# Substitutions in a minibinder against a Bacteroidota Rieske domain protein

The starting design is a 94-residue minibinder built from strands and helices, and it has no reliably predicted position on its target, a Rieske domain-containing protein from Bacteroidota. All structures and effects on binding described here are computed, and none comes from a laboratory measurement.

Target, possibly one domain of the full protein: MNMSNNTRITRSYFIFCIILCVLPIHSCDKNENPVPVTSIQVTIFDIESDPRYQDLRVEGGAALLQRPSDCLGYKCNGIVIYRLKREYSYDDFRAFDVTCTHEANTCAMQLEQGFGDLLTCPCCGSVFTMQYGYMMQGPAKYPLREYVCTYDNGNLRIEN

Starting binder: MKYKMKNKVSLEKGIKFLEDFAKEYDAEISGQQPKVVIGNIEKDGSLIYVLIVHDDDIVEKMNFSFKDKKDEKEIKELVKKLAKKYGIEVEEIN

Co-folded model of the target and the binder:
Amino acid sequence: MNMSNNTRITRSYFIFCIILCVLPIHSCDKNENPVPVTSIQVTIFDIESDPRYQDLRVEGGAALLQRPSDCLGYKCNGIVIYRLKREYSYDDFRAFDVTCTHEANTCAMQLEQGFGDLLTCPCCGSVFTMQYGYMMQGPAKYPLREYVCTYDNGNLRIEN
Amino acid sequence: MKYKMKNKVSLEKGIKFLEDFAKEYDAEISGQQPKVVIGNIEKDGSLIYVLIVHDDDIVEKMNFSFKDKKDEKEIKELVKKLAKKYGIEVEEIN
């Protein structure tokens, strides 16, 4: 007379377990930026005094590193350095690959004239903010590829 | 123009602020990402990008990007008006 109650409990537990197992798996494995990580190791000395980087001396300033001989970033498209804040702390700056995350095989992005925080893709029209590398306007669906950018005593070290 | 929040502002309130801001330009909110809400406003040849930065559903700062100096004055006046409406206190930063 207690077997039917035990059977009902067992079936409910089994159904509950199946539902729980399906949902978490799909959430955990779907986070891959289409712009590959590239090998980068760059040190920029004396950024506060070097005239090549004068735009980086203010919050919201940016510098493109796109010399062909340097071949930085994916397909040598270059990187951008952005001054997020001016506190002279290790995390004052951010560095991003300028390769568009929608057109990763073909397009380097450009600094948007008159909009100091933005990169735009000339091929697809995607717009990104350099503050966090997030897309502001599609069709791109992934943030910019970011490199570790460490400020130490006037020097920047940029690495993957 | 960049604004830092001086009081605690919920993300819901920040979104309502941005919705009202966009309505003054006959525009709507363009999108949301994990840490940002985006307004993409185009009216009469003016381009205004608004970025609301948040963490843990609390607004940390708001950024306004624009080209035309006439837009700067209009934006500051609208921000002042809407901040008062929603009880939001801001400080303009570099």

Each round alters the binder and compares it with the best design so far.

## Round 1: V53A and S65E

Q: Binder Val53 in strand 4 shrinks to alanine, and Ser65 in strand 5 becomes glutamate. Neither has known contacts. What happens?

A: The variant ranks lower and is dropped. Its placement remains uncertain, so contacts offer no explanation.

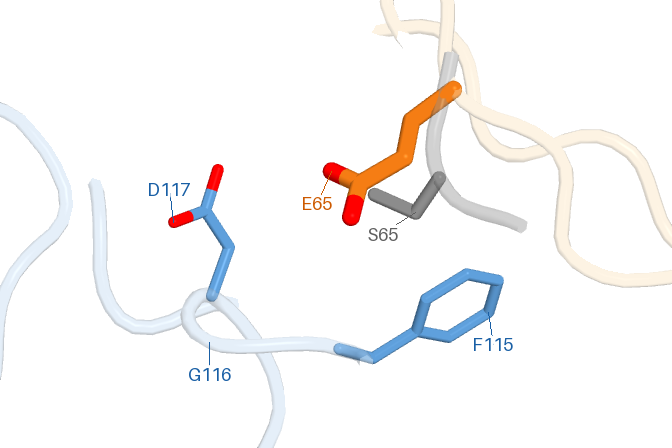
S65E near target Phe115, Gly116 and Asp117, with the old side chain gray, the new one orange and target residues blue. Here and below, any dashes link polar atoms that lie close in one sampled model; the text follows the consensus of the predictions, so the two can differ.

## Round 2: L51E and K67S

Q: Binder Leu51 in strand 4 takes on a negative charge, while loop residue Lys67 loses its positive one. How does the pair fare?

A: It is predicted to bind worse, and the start stays. With neither design reliably docked, the cause is unclear.

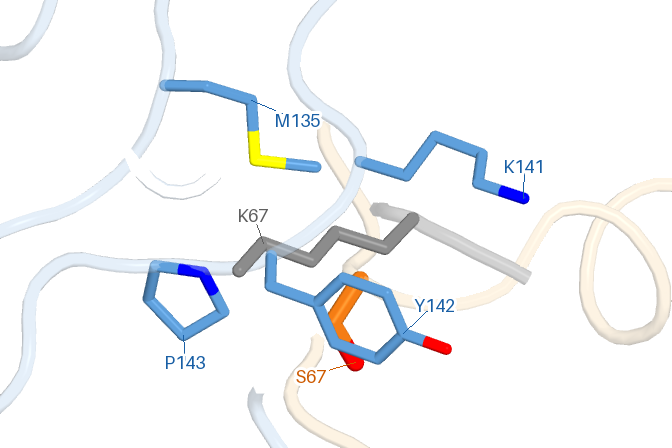
K67S with target Met135, Lys141, Tyr142 and Pro143, the old binder overlaid on the new pose.

## Round 3: I93N

Q: What follows when the binder's hydrophobic Ile93, in strand 6, becomes a polar asparagine?

A: The design ranks lower and is discarded. Asparagine suits strands less well, which may matter, but there is no dependable interface to inspect.

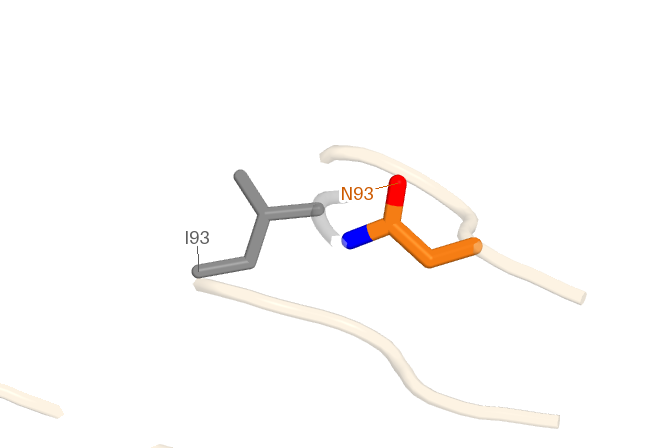
I93N, the old binder overlaid on the new pose, with no target residue near enough to draw.

## Round 4: F66I

Q: Binder Phe66, in a loop, trades its aromatic ring for a branched side chain. What is the effect?

A: Predicted binding is worse, so phenylalanine stays. The binder still finds no definite site.

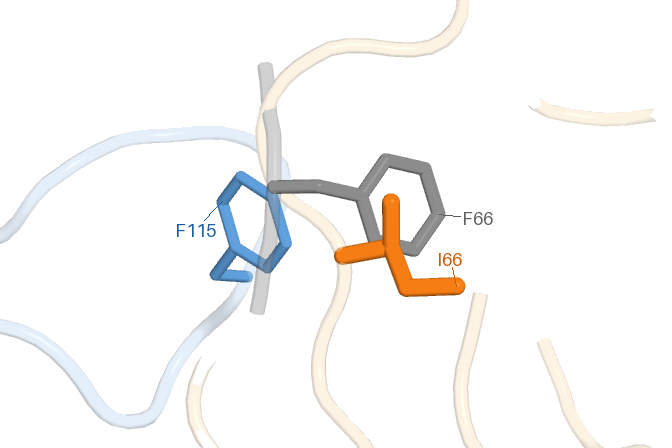
F66I with target Phe115, the old binder overlaid on the new pose.

## Round 5: N40S

Q: Binder Asn40 in strand 3 becomes serine, shorter but still polar. Does it matter?

A: Serine ranks lower and is not kept. The pose is too uncertain to say why.

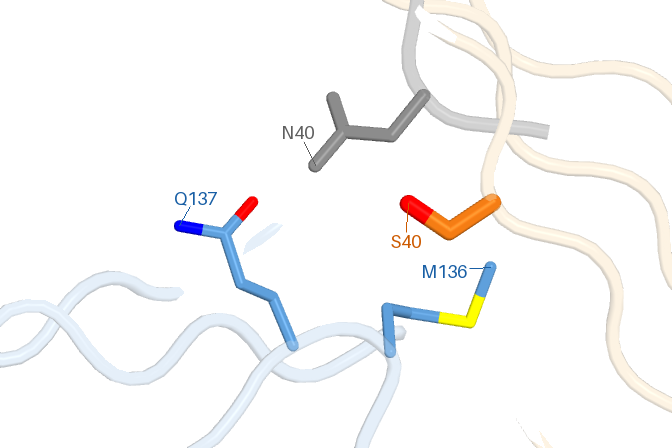
N40S with target Met136 and Gln137.

## Round 6: Y49G

Q: Glycine removes the whole side chain of binder Tyr49 in strand 4. How does that compare?

A: The variant is predicted to bind worse and is set aside. Glycine could loosen the strand, though without a settled pose this is conjecture.

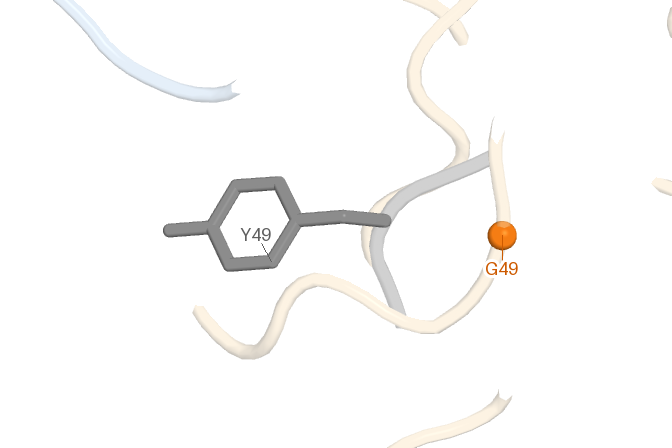
Y49G, the old binder overlaid on the new pose, with no target residue in range.

## Round 7: K2R and N63S

Q: Binder Lys2 in strand 1 becomes arginine, and Asn63 in strand 5 becomes serine. Neither has established contacts. What results?

A: The pair ranks higher and becomes the best design so far, now with a defined pose. Arg2 forms a salt bridge with target Asp117, lies against target Glu59 and hydrogen-bonds to its backbone. Ser63 hydrogen-bonds to target Gln131. Arginine's broad charged tip can engage several partners at once and may anchor the binder, but the two substitutions cannot be credited separately.

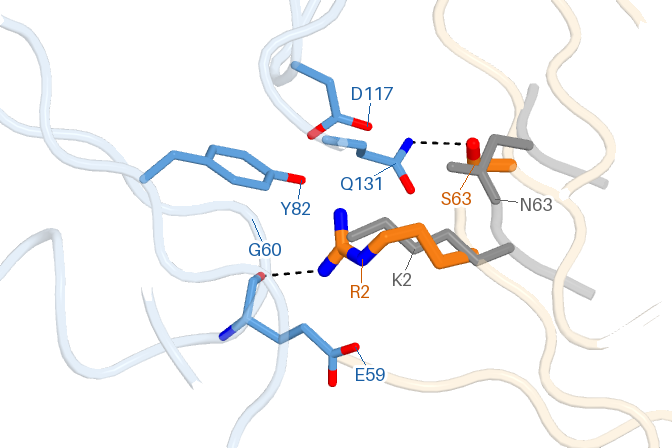
K2R and N63S with target Glu59, Gly60, Tyr82, Asp117 and Gln131.

## Round 8: K4R and I93L

Q: Binder Lys4 in strand 1 has no lasting target contact, while Ile93 rests against target Glu59. What do arginine and leucine do in their places?

A: The variant ranks far lower and is dropped. The defined pose is lost, which suggests a fragile interface, and either substitution or their combination could be responsible.

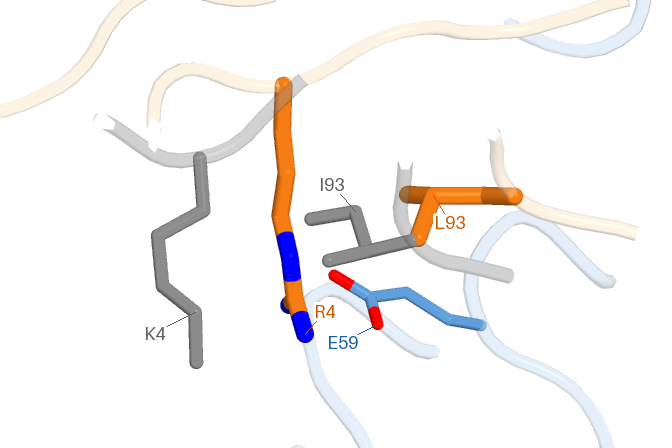
K4R and I93L with target Glu59, the variant overlaid on the earlier design's pose.

## Round 9: F66Y

Q: Binder Phe66 only grazes target Phe115. What does adding a hydroxyl to its ring do?

A: The ranking is about the same, and phenylalanine is retained. Tyr66 brushes target Gly114 and Phe115, while binder Arg2 stops packing against target Glu59. The hydroxyl seems to find no useful partner.

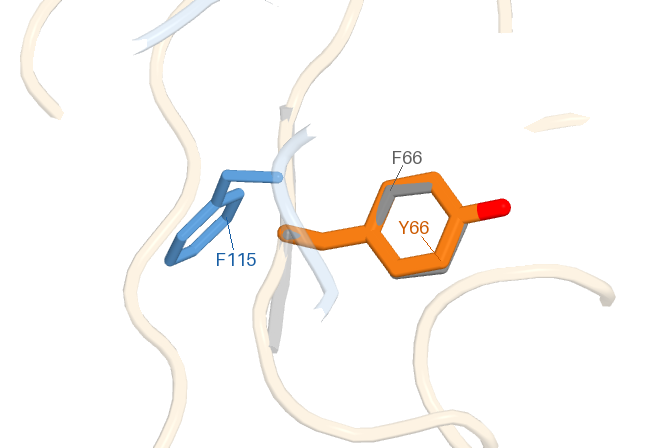
F66Y with target Phe115, the old binder overlaid on the new pose.

## Round 10: K61M

Q: Binder Lys61 in strand 5 lightly touches target Glu59, Leu84 and Gln131. How does uncharged methionine compare?

A: It is predicted to bind worse, so lysine stays. Met61 leans on target Tyr132, and binder Arg2 loses its packing with target Glu59. A positive charge near that glutamate is probably worth more than the new hydrophobic contact.

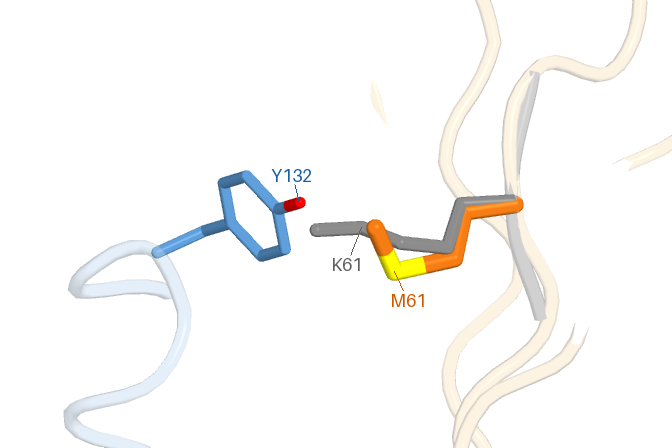
K61M with target Tyr132, the old binder overlaid on the new pose.

## Round 11: G39L

Q: Binder Gly39 in strand 3 makes no steady contact with the target. What happens when it becomes leucine?

A: The design is predicted to bind far better and is carried forward. Leu39 makes no steady target contact either. Instead, binder Lys35 now packs against target Tyr132 and Tyr134, while binder Arg2 and Val53 stop packing against target Glu59 and Tyr132, respectively. The benefit looks indirect: replacing a flexible glycine may firm up the strand and position the preceding loop.

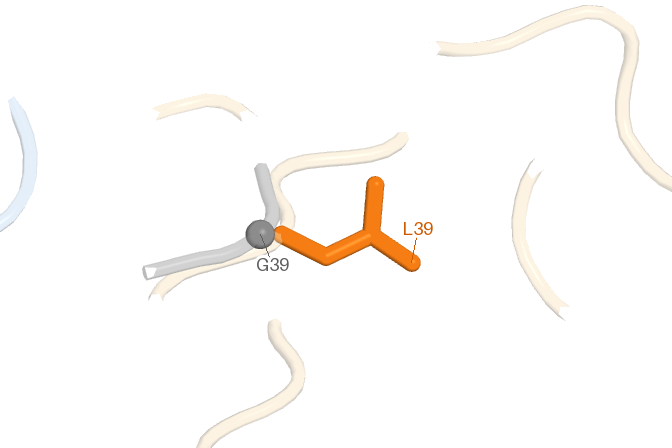
G39L, with no target residue near enough to draw.

## Round 12: K35L, E60D, S65Y and I93L

Q: The binder's loop residue Lys35 lies against target Tyr132 and Tyr134, with a backbone hydrogen bond to the latter. In strand 5, binder Glu60 grazes target Tyr132, and Ser65 sits against target Phe115 and Leu118. Binder Ile93 rests on target Glu59. How does replacing them all turn out?

A: The variant ranks lower and is not adopted. Leu35 keeps the tyrosine packing but loses the hydrogen bond, Asp60 has no steady contact, and Leu93 only skims target Glu59. Tyr65 adds packing with target Asp117 and hydrogen bonds to Asp117 and Gln131.

Elsewhere, binder Arg2 and Val53 regain the packing lost in round 11, but Arg2 gives up its salt bridge to target Asp117 and its packing on Gly60, and binder Leu47 eases off target Phe115. Tyr65 may displace Arg2 from the aspartate, though no substitution is isolated.

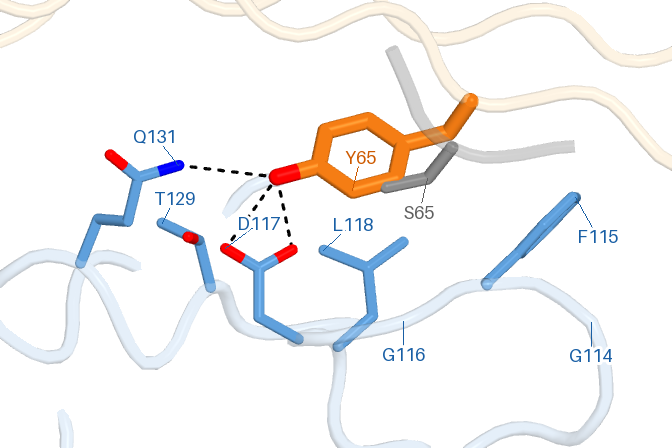
S65Y with target Gly114, Phe115, Gly116, Asp117, Leu118, Thr129 and Gln131.

## Round 13: N40S and F66P

Q: Binder Asn40 hydrogen-bonds to the backbone of target Met136, and Phe66 shares a backbone-to-backbone hydrogen bond with target Gly114. What do serine and proline bring?

A: Predicted binding is far worse, and both are discarded. Ser40 keeps its bond, but Pro66 merely brushes target Gly114 and Phe115. Packing also disappears between binder Arg2 and target Gly60, and between binder Lys35 and target Tyr134. Proline, which lacks a backbone NH and constrains the loop, is a plausible cause, although N40S also ranked lower alone in round 5.

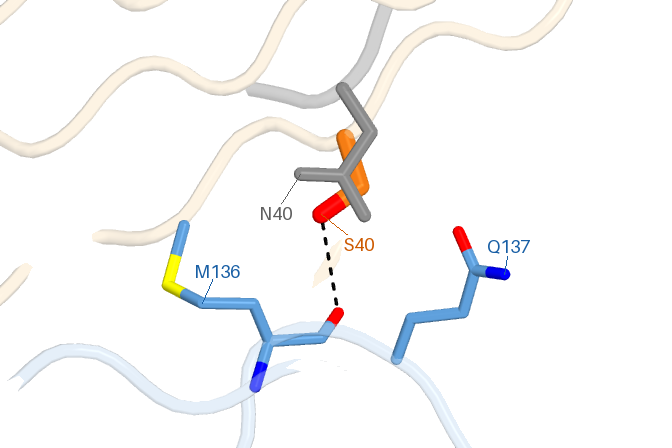
N40S with target Met136 and Gln137.

## Round 14: K4R, Q33E, D68N and E72K

Q: Binder Lys4 now grazes target Glu59, and Gln33 in strand 2 lies against target Tyr134. Binder Asp68, in a loop, and Glu72, in helix 2, have no steady contacts. What does changing this set do?

A: It ranks higher and becomes the best design so far. Arg4 forms a salt bridge with target Glu59, and Glu33 keeps the Tyr134 contact. Asn68 and Lys72 stay off the target, and binder Leu47 stops packing against target Phe115. The salt bridge, or a more positive binder facing acidic target loops, may explain the gain, but neither is tested alone. K4R also appeared in round 8, so its effect may depend on the substitutions around it.

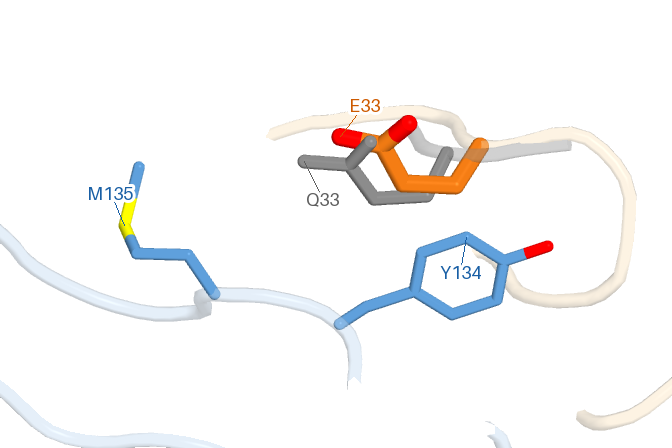
Q33E with target Tyr134 and Met135.

## Round 15: R2F, K35V, E42P and S65L

Q: Binder Arg2 pairs with target Asp117 and both packs and hydrogen-bonds at Gly60. Binder Lys35 holds target Tyr132 and Tyr134, Ser65 meets target Phe115 and Leu118, and Glu42 in strand 3 has no steady contact. What if all become nonpolar?

A: The design ranks far lower, loses its defined pose and is dropped. Phenylalanine cannot reproduce arginine's polar bonds, and proline may distort the strand, but the blame cannot be apportioned.

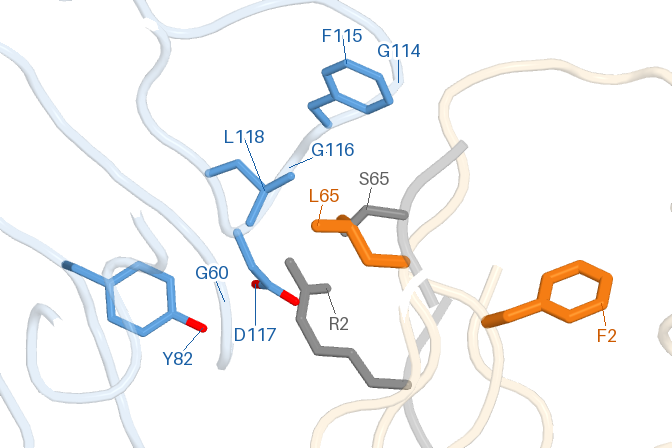
S65L and R2F with target Gly60, Tyr82, Gly114, Phe115, Gly116, Asp117 and Leu118, the variant overlaid on the earlier design's pose.

## Round 16: Y49F

Q: Binder Tyr49 nestles against target Phe115, Leu118, Val127 and Met136 and hydrogen-bonds to Gln137. What follows removal of its hydroxyl?

A: Phenylalanine is predicted to bind worse, so tyrosine stays. The pose shifts, placing Phe49 against target Thr129, Tyr134 and Met136. Binder Arg2, Val36 and Ile38 gain packing with target Glu59, Tyr132 and Tyr134, respectively, but Arg2 loses its hold on target Gly60 and Arg4 loses its salt bridge. The hydroxyl probably fixes the ring's position in this hydrophobic patch.

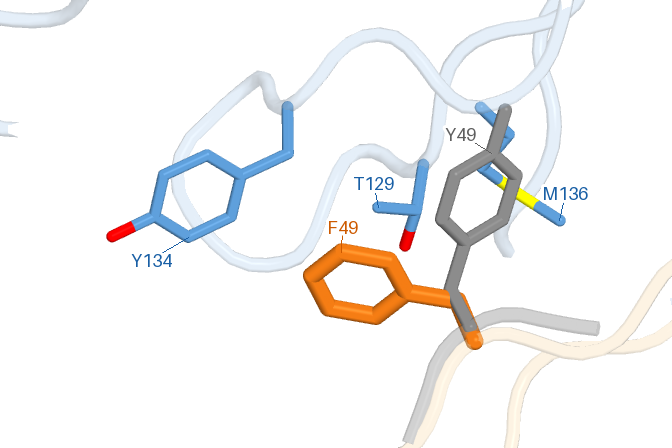
Y49F with target Thr129, Tyr134 and Met136, the old binder overlaid on the new pose.

## Round 17: K35R

Q: Binder Lys35 packs against target Tyr132 and Tyr134, and its backbone hydrogen-bonds to Tyr134. How does arginine compare?

A: Predicted binding is essentially unchanged, and lysine is kept. Arg35 preserves those contacts and adds a hydrogen bond to target Tyr132. The long stem and backbone bond, common to both residues, seem to matter more than the tip.

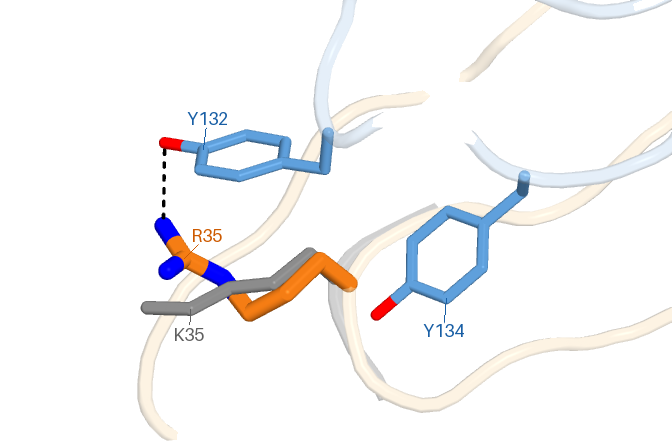
K35R with target Tyr132 and Tyr134.

## Round 18: N40R, L47R, S65L and K67P

Q: Binder Asn40 bonds to the backbone of target Met136, and Leu47 in strand 4 grazes target Phe115. Binder Ser65 sits against target Phe115 and Leu118, while Lys67 lies along target Glu112 and Phe115, forming a salt bridge with the glutamate. How do the replacements fare together?

A: They rank far lower and are discarded. Arg47 gains a hydrogen bond to target Gln137, and Leu65 adds packing with target Asp117. However, Arg40 only skims target Met136 and Gln137, Pro67 keeps just the Phe115 contact, and binder Arg2 loses its hydrogen bond to target Gly60. The lost polar bonds probably outweigh the gains.

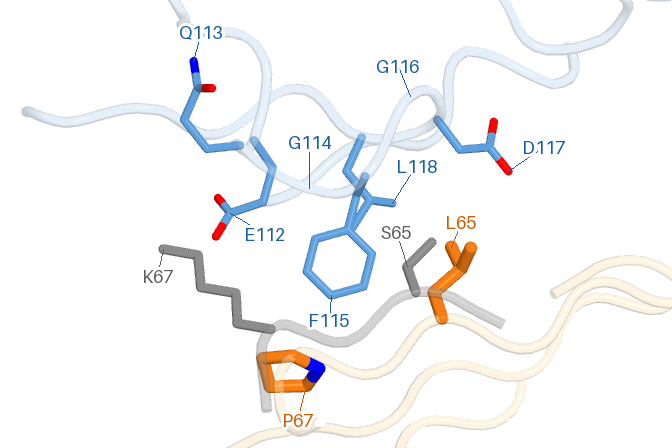
S65L and K67P with target Glu112, Gln113, Gly114, Phe115, Gly116, Asp117 and Leu118.

## The resulting design

The overall best comes from round 14 and carries K2R, K4R, Q33E, G39L, N63S, D68N and E72K. It ranks far higher than the start, and its interface is predicted with confidence.

Final binder: MRYRMKNKVSLEKGIKFLEDFAKEYDAEISGQEPKVVILNIEKDGSLIYVLIVHDDDIVEKMSFSFKNKKDKKEIKELVKKLAKKYGIEVEEIN

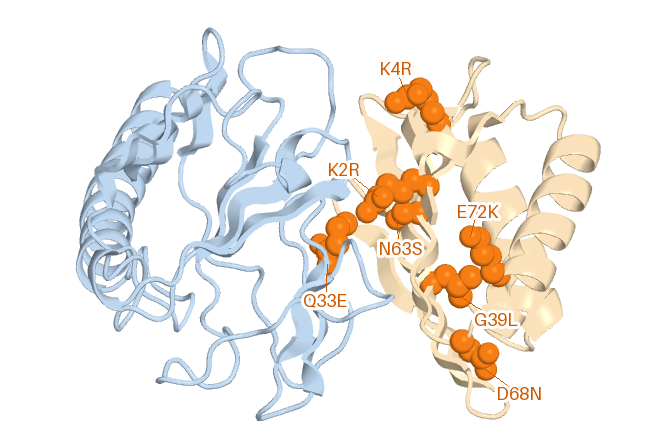
The whole final complex, with the target pale blue, the binder pale orange and side chains that differ from the start as orange spheres.

## What this target wants from a binder

The predictions favor positive side chains facing the target's acidic loop residues: binder Arg2 at Asp117, Arg4 and Lys61 at Glu59, and Lys67 at Glu112.

At the target's hydrophobic patch of Phe115, Leu118, Val127 and Met136, they favor binder Tyr49, with its hydroxyl reaching target Gln137. Binder Ile38 and Leu51 add packing on target Met136. Binder residues 33 to 36 cover target Tyr134, with lysine or arginine at 35 also meeting target Tyr132. Behind this face, leucine at binder position 39 is strongly preferred to glycine.

Compact polar residues complete the modelled interface: binder Asn40 and Asn94 bond to the target backbone at Met136 and Glu59, and Ser63 to target Gln131. Binder position 66 accepts phenylalanine or tyrosine, and Phe66 pairs its backbone with target Gly114.

The predictions disfavor removing the charge at binder position 61 or the hydroxyl at 49. Larger residues at 65, prolines at 66 or 67 and phenylalanine at 2 also look risky, though each appeared only alongside other substitutions.